Scientist: The surface this minibinder covers is a strand and the nearby loops of an IclR-ED domain-containing protein from Achromobacter.

The target sequence is MIEPVLARVRDLTGETALLAKLADDKVVYLIVAESKQTIRFSHQPGGFKAVHATSSGKALLSVLSEDERQKWFKTYPGFASYTETTLTSQAAFDRDLQAGIQRGWQRSLGENVEDVMSISLGFKAYEQPFAIVVAGPLGRMQKNEATTGQQLKEVKALLYAALPSANLTFVGEDSR

The 63-residue starting binder is EDFDTLILSVKAPDDSPSDSSSYTEANREKAEEVLKEFGGGYEIITMRRDKENNTLILTIKKK

How do they meet?

Colleague: The binder's first strand and the loop before it form backbone hydrogen bonds with target Thr38, Arg40, Ser42 and Gln44. Binder Leu6 lies against target Asp115, Val116 and Pro137. All structures and binding effects here are computed, not measured, and may be mistaken. Each variant is built on and compared with the reference, the best design so far.

Scientist: What happens with histidine in place of Phe3, valine in place of Ser9 and isoleucine in place of Val34 in the binder?

Colleague: Predicted affinity increases, and this becomes the reference. Loop residue His3 rests against target Gln44, where phenylalanine made a backbone hydrogen bond. Val9 trades a hydrogen bond to target Arg40 for packing, and helical Ile34 meets target Thr38 more fully. Added nonpolar contact may help, but no replacement is isolated.

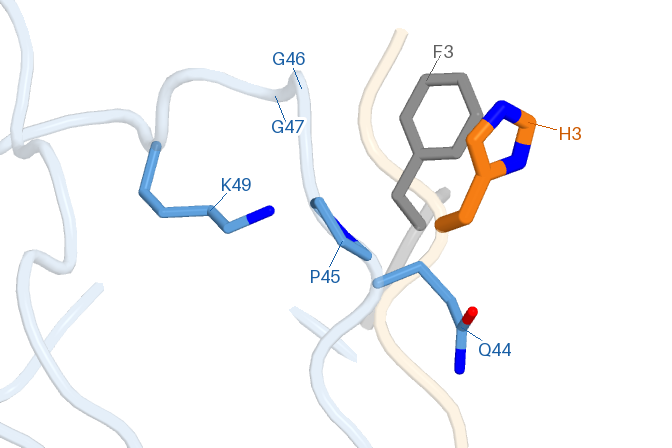
Histidine (orange) in place of binder Phe3 (gray), with target residues including Gln44 and Pro45 in blue. Dashes in these pictures mark polar contacts in a single prediction; a bond that most other predictions lack is treated as absent in the text.

Scientist: And leucine in place of Asp4, leucine in place of Ile7 and asparagine in place of Leu8?

Colleague: Predicted affinity is far lower, with no reliable binding arrangement. In the reference, Asp4 forms a salt bridge with target Lys49, Ile7 contacts target Arg40 and Ser42, and Leu8 meets target Thr38 and Ile39. Removing a paired charge while making a nonpolar contact polar probably undermines this strand.

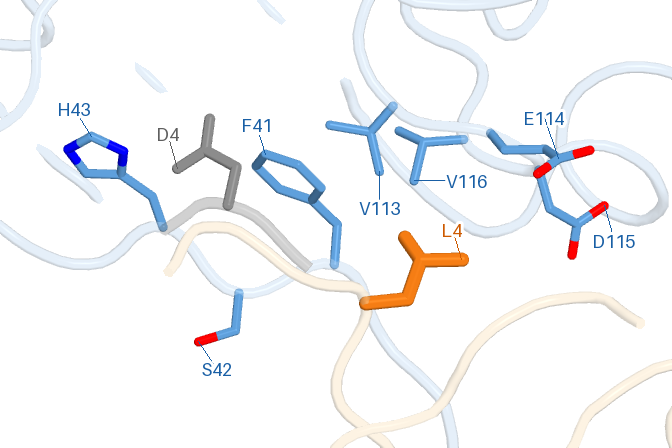
Leucine in place of binder Asp4, overlaid on the reference pose near target Phe41 and His43.

Scientist: What about leucine in place of Thr5, asparagine in place of Tyr42 and serine in place of Lys62?

Colleague: These are predicted to destabilize the complex greatly, leaving the binder's placement uncertain. Thr5 paired with the backbone of target Ser42, while Tyr42 and Lys62 reached target Asp115 from the second and third strands. Shorter side chains might not span that gap.

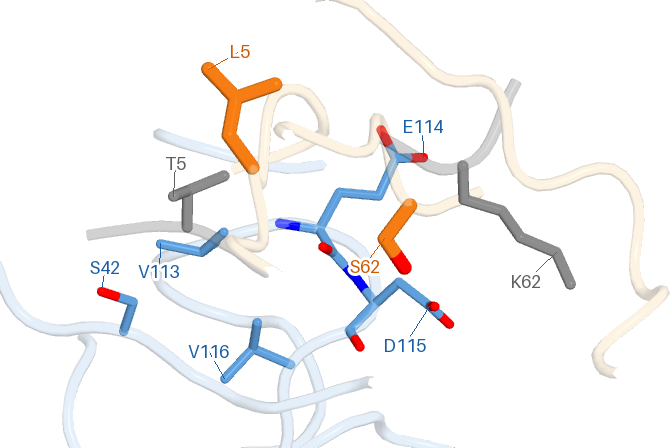
Serine in place of binder Lys62 and leucine in place of Thr5, overlaid on the reference pose near target Ser42 and Asp115.

Scientist: Phenylalanine in place of Leu8, proline in place of Ile34 and aspartate in place of Phe38?

Colleague: The modelled interface deteriorates severely, and no dependable pose emerges. Leu8 and Ile34 met target Thr38, and Phe38 covered target Ile39 and Pro137. Proline could break the binder's helix, aspartate brings charge to a nonpolar patch, and phenylalanine may crowd the strand.

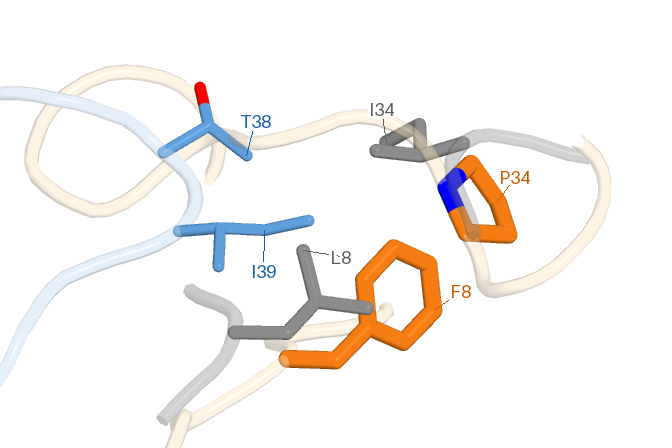
Phenylalanine in place of binder Leu8 and proline in place of Ile34, overlaid on the reference pose beside target Thr38 and Ile39.

Scientist: How does phenylalanine in place of Leu58 fare?

Colleague: Predicted affinity is higher, so the reference now includes Phe58. Neither side chain at this third-strand position makes lasting contact with the target, so contacts don't explain the gain. The ring might fill the binder's own core better.

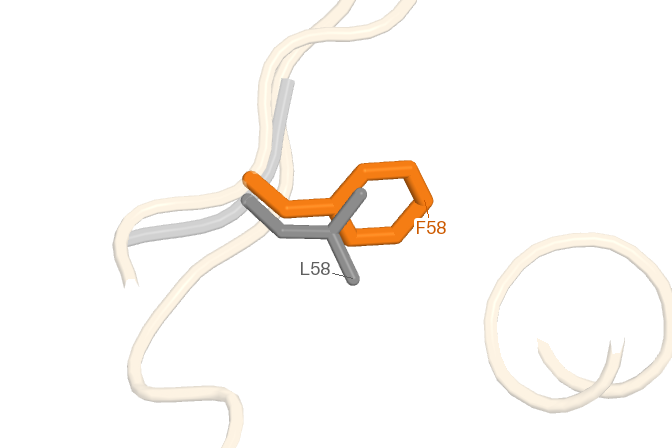
Phenylalanine in place of binder Leu58, with no target residue near enough to draw.

Scientist: What of glutamate in place of Asp4, valine in place of Ile7 and serine in place of Val9?

Colleague: Predicted affinity decreases. Glu4 hydrogen-bonds to target Asn112, giving up aspartate's bonds to target His43 and Lys49, and binder Asp2 also loses its salt bridge. Val7 keeps the same partners, while Ser9 returns to hydrogen bonding with target Arg40. The acid's length may matter as well as its charge.

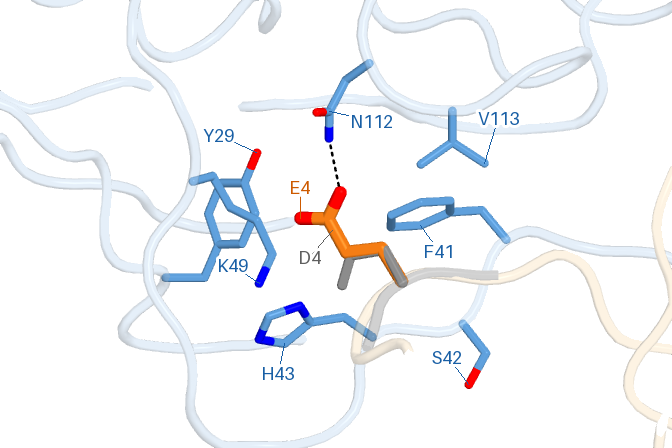
Glutamate in place of binder Asp4, near target His43, Lys49 and Asn112.

Scientist: Suppose we have alanine in place of Glu1, threonine in place of Ile7 and leucine in place of Arg48.

Colleague: Predicted affinity is much lower. Thr7 gains a hydrogen bond to target Ser42 but stops packing against target Arg40, perhaps a poor exchange. Binder His3 also loses its packing with target Gln44. Glu1 only grazed the target, and neither Ala1 nor either residue at binder position 48 engages it consistently.

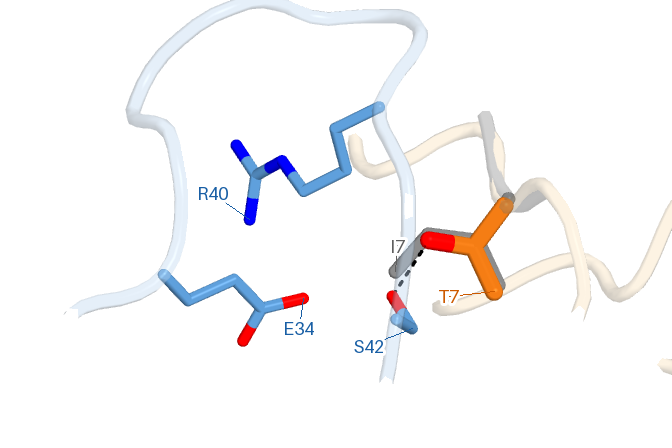
Threonine in place of binder Ile7, near target Glu34, Arg40 and Ser42.

Scientist: And alanine in place of Asp2 with tryptophan in place of Ile60?

Colleague: The pair is predicted to destabilize the complex. Ala2 cannot keep the loop's salt bridge to target Lys49. Third-strand Trp60 makes fuller contact with target Ile39, while target Asp115 gains a salt bridge with binder Lys62 but loses binder Tyr42. The losses seem to outweigh the gains.

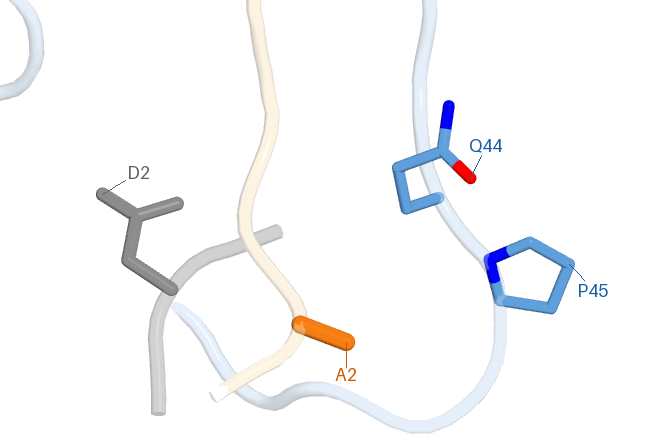
Alanine in place of binder Asp2 near target Gln44 and Pro45, with the earlier binder overlaid on the new pose.

Scientist: What follows from leucine in place of Ile7, alanine in place of Leu8 and alanine in place of Val9?

Colleague: Predicted affinity decreases sharply, and the binder cannot be placed with confidence. This stretch lay against target Ile39, Arg40 and Ser42. Alanine offers less packing surface and favors strands less, which could loosen the backbone pairing.

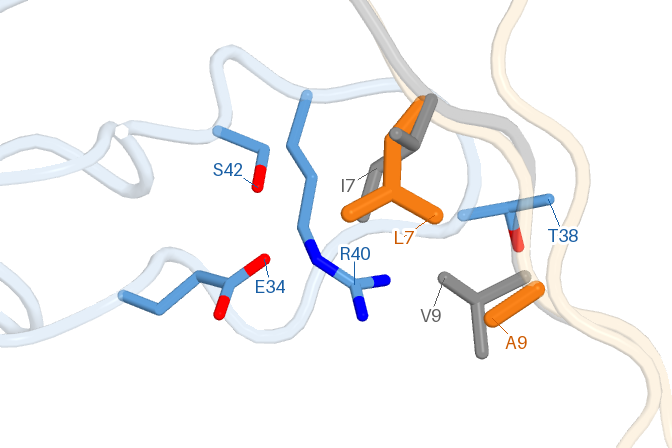
Leucine in place of binder Ile7 and alanine in place of Val9, near target Thr38, Arg40 and Ser42.

Scientist: Valine in place of Leu56?

Colleague: Predicted affinity is essentially unchanged, and the reference keeps leucine. Neither residue at this third-strand site steadily touches the target. Binder Leu6 loses contact with target Asp115, apparently at little cost.

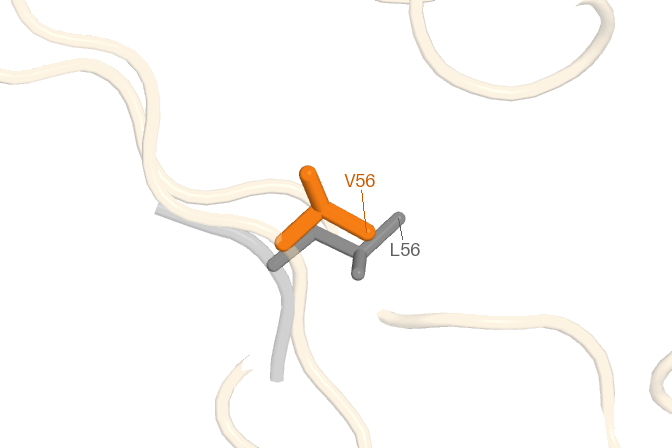
Valine in place of binder Leu56, with no target residue close enough to show.

Scientist: What does tyrosine in place of Leu8 do?

Colleague: The modelled interface deteriorates greatly. Tyrosine touches target Thr38 as well as Ile39, leucine's partner, so lost contact isn't the explanation. Its rigid ring and polar hydroxyl may fit this site poorly.

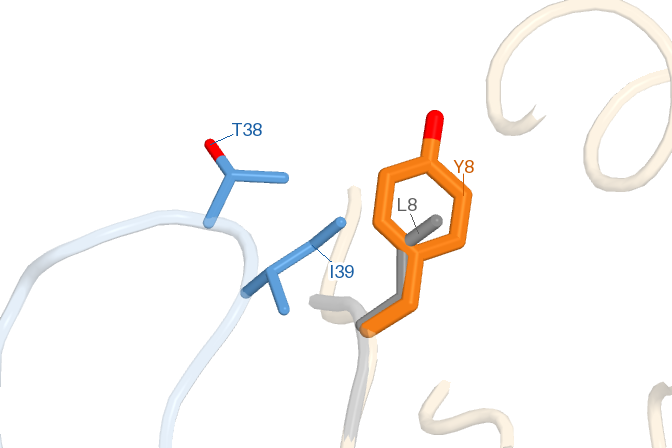
Tyrosine in place of binder Leu8, beside target Thr38 and Ile39.

Scientist: How about isoleucine in place of Thr5 and glutamate in place of Val9?

Colleague: Together they are predicted to destabilize the complex strongly. Ile5 adds contact with target Gln44 and Glu9 adds a salt bridge with target Arg40, while binder Asp4 stops packing against target His43. An exposed salt bridge may not repay the cost of displacing water, though either replacement could be responsible.

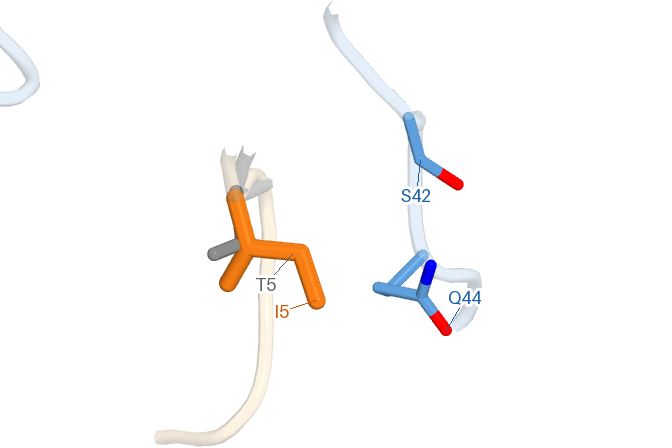
Isoleucine in place of binder Thr5, near target Ser42 and Gln44.

Scientist: And aspartate in place of Val9, alone?

Colleague: Predicted affinity is lower. The backbone bond to target Thr38 remains, but a salt bridge replaces the packing against target Arg40. This suggests that a strand-favoring, nonpolar side chain suits the position better than an opposite charge does.

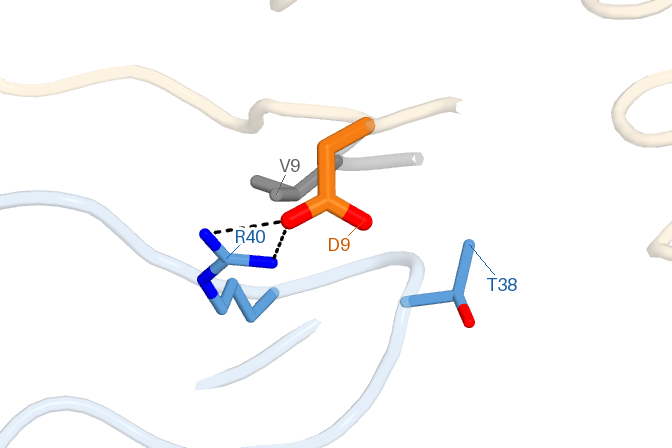
Aspartate in place of binder Val9, beside target Thr38 and Arg40.

Scientist: What comes of valine in place of Ile7, valine in place of Leu35 and threonine in place of Phe38?

Colleague: The modelled interface deteriorates. Val7 retains isoleucine's partners. On the helix, Val35 loses a faint touch with target Ile39, and the new threonine reaches that residue but not target Pro137. Smaller side chains probably cover this nonpolar patch less well.

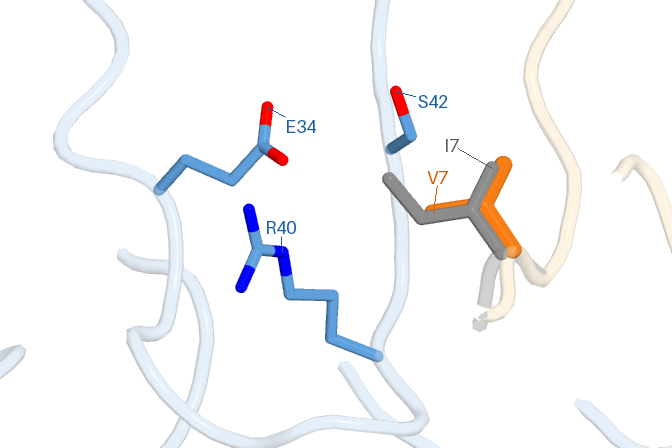
Valine in place of binder Ile7, near target Glu34, Arg40 and Ser42.

Scientist: What about serine in place of Glu1 and serine in place of Thr5?

Colleague: The modelled interface improves, making this the reference. Ser1 rests against target Lys49, whereas glutamate only brushed target Gly47, and Ser5 keeps the backbone bond to target Ser42. Binder His3 gains hydrogen bonds to the backbone of target Gln44 and Pro45, although binder Asp2 loses its salt bridge. The loop may sit better, but neither serine can be credited alone.

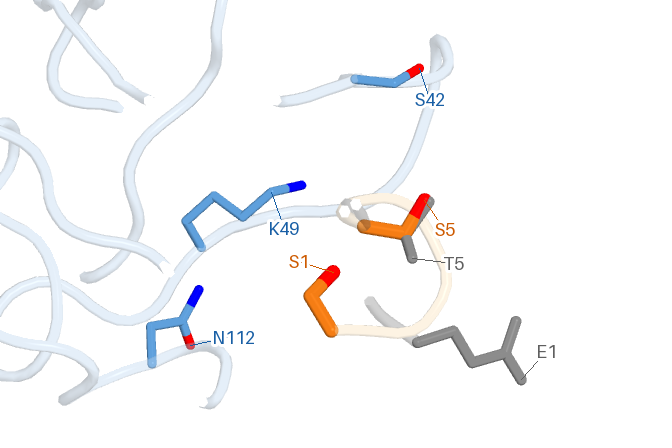
Serine in place of binder Glu1 and of Thr5, near target Ser42, Lys49 and Asn112.

Scientist: Methionine in place of Ile7 with tryptophan in place of Leu35?

Colleague: Predicted affinity decreases steeply. Met7 keeps the backbone bond to target Arg40 but no longer packs against it. Trp35 gains fuller contact with target Ile39, yet binder Phe38 leaves target Pro137 and binder Leu6 leaves target Phe41. The bulky ring may displace its neighbors.

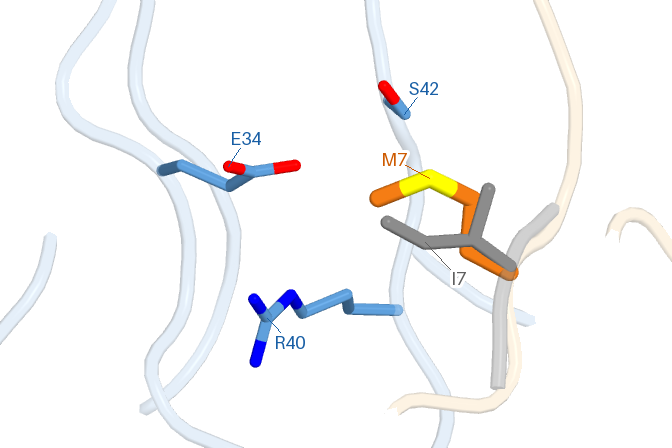
Methionine in place of binder Ile7, near target Glu34, Arg40 and Ser42.

Scientist: How does tyrosine in place of Ser5 compare?

Colleague: It is predicted to destabilize the complex. The backbone bond to target Ser42 persists, and the ring adds contact with target Gln44, as isoleucine did. Bulk here may interfere with the fit, though the contacts don't show how.

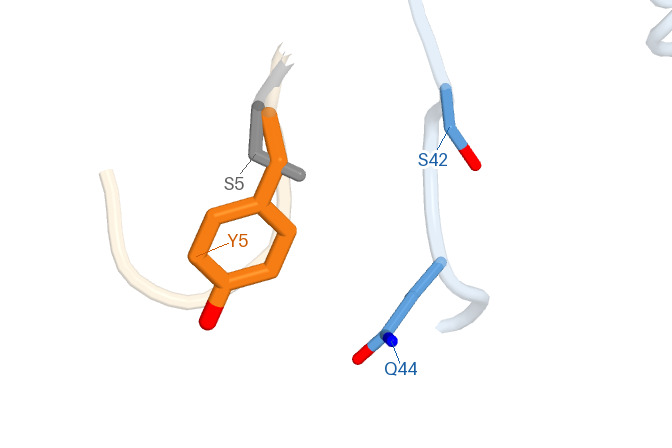
Tyrosine in place of binder Ser5, near target Ser42 and Gln44.

Scientist: And alanine in place of Val9 with leucine in place of Arg48?

Colleague: Predicted affinity is far lower. Ala9 holds the backbone bond to target Thr38 but loses the packing against target Arg40. Second-strand Leu48 gives up only a glancing contact with target Gln44, but might affect the binder's fold, so the cause remains open.

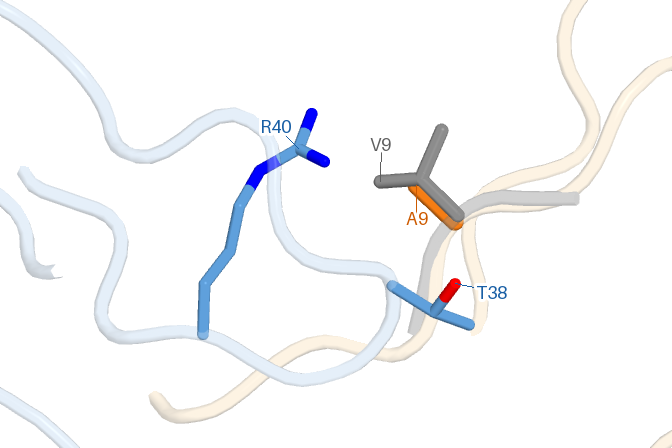
Alanine in place of binder Val9, beside target Thr38 and Arg40.

Scientist: Which design is best overall?

Colleague: The one carrying Ser1, His3, Ser5, Val9, Ile34 and Phe58. Its predicted affinity is far higher than the starting binder's, and its interface is modelled with confidence.

Its sequence is SDHDSLILVVKAPDDSPSDSSSYTEANREKAEEILKEFGGGYEIITMRRDKENNTLIFTIKKK

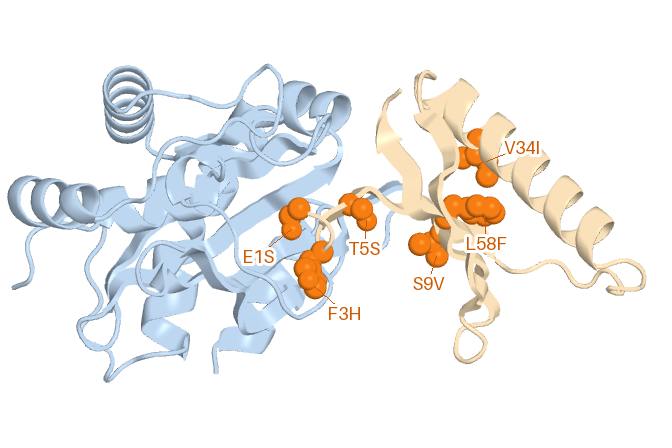
The final complex, with the target pale blue, the binder pale orange and the replaced side chains as orange spheres.

Scientist: So what does this target want from a binder?

Colleague: The predictions favor a binder strand whose backbone pairs along target Thr38 to Gln44. On that strand, they favor aspartate at position 4 for target His43 and Lys49, a small residue at 5, and branched nonpolar Ile7 and Val9 against target Arg40. Binder Leu6, Leu8 and Phe38 cover the nonpolar surface around target Ile39, Val116 and Pro137, while binder Tyr42 and Lys62 reach target Asp115. Binder Ser1 and His3 seat the loop, and Phe58 appears to help indirectly.

Many of these preferences rest on combined replacements, and Leu6 is never varied. The clearest things to avoid are tyrosine at binder position 5 or 8 and aspartate at 9, each of which adds a contact or salt bridge yet lowers predicted affinity.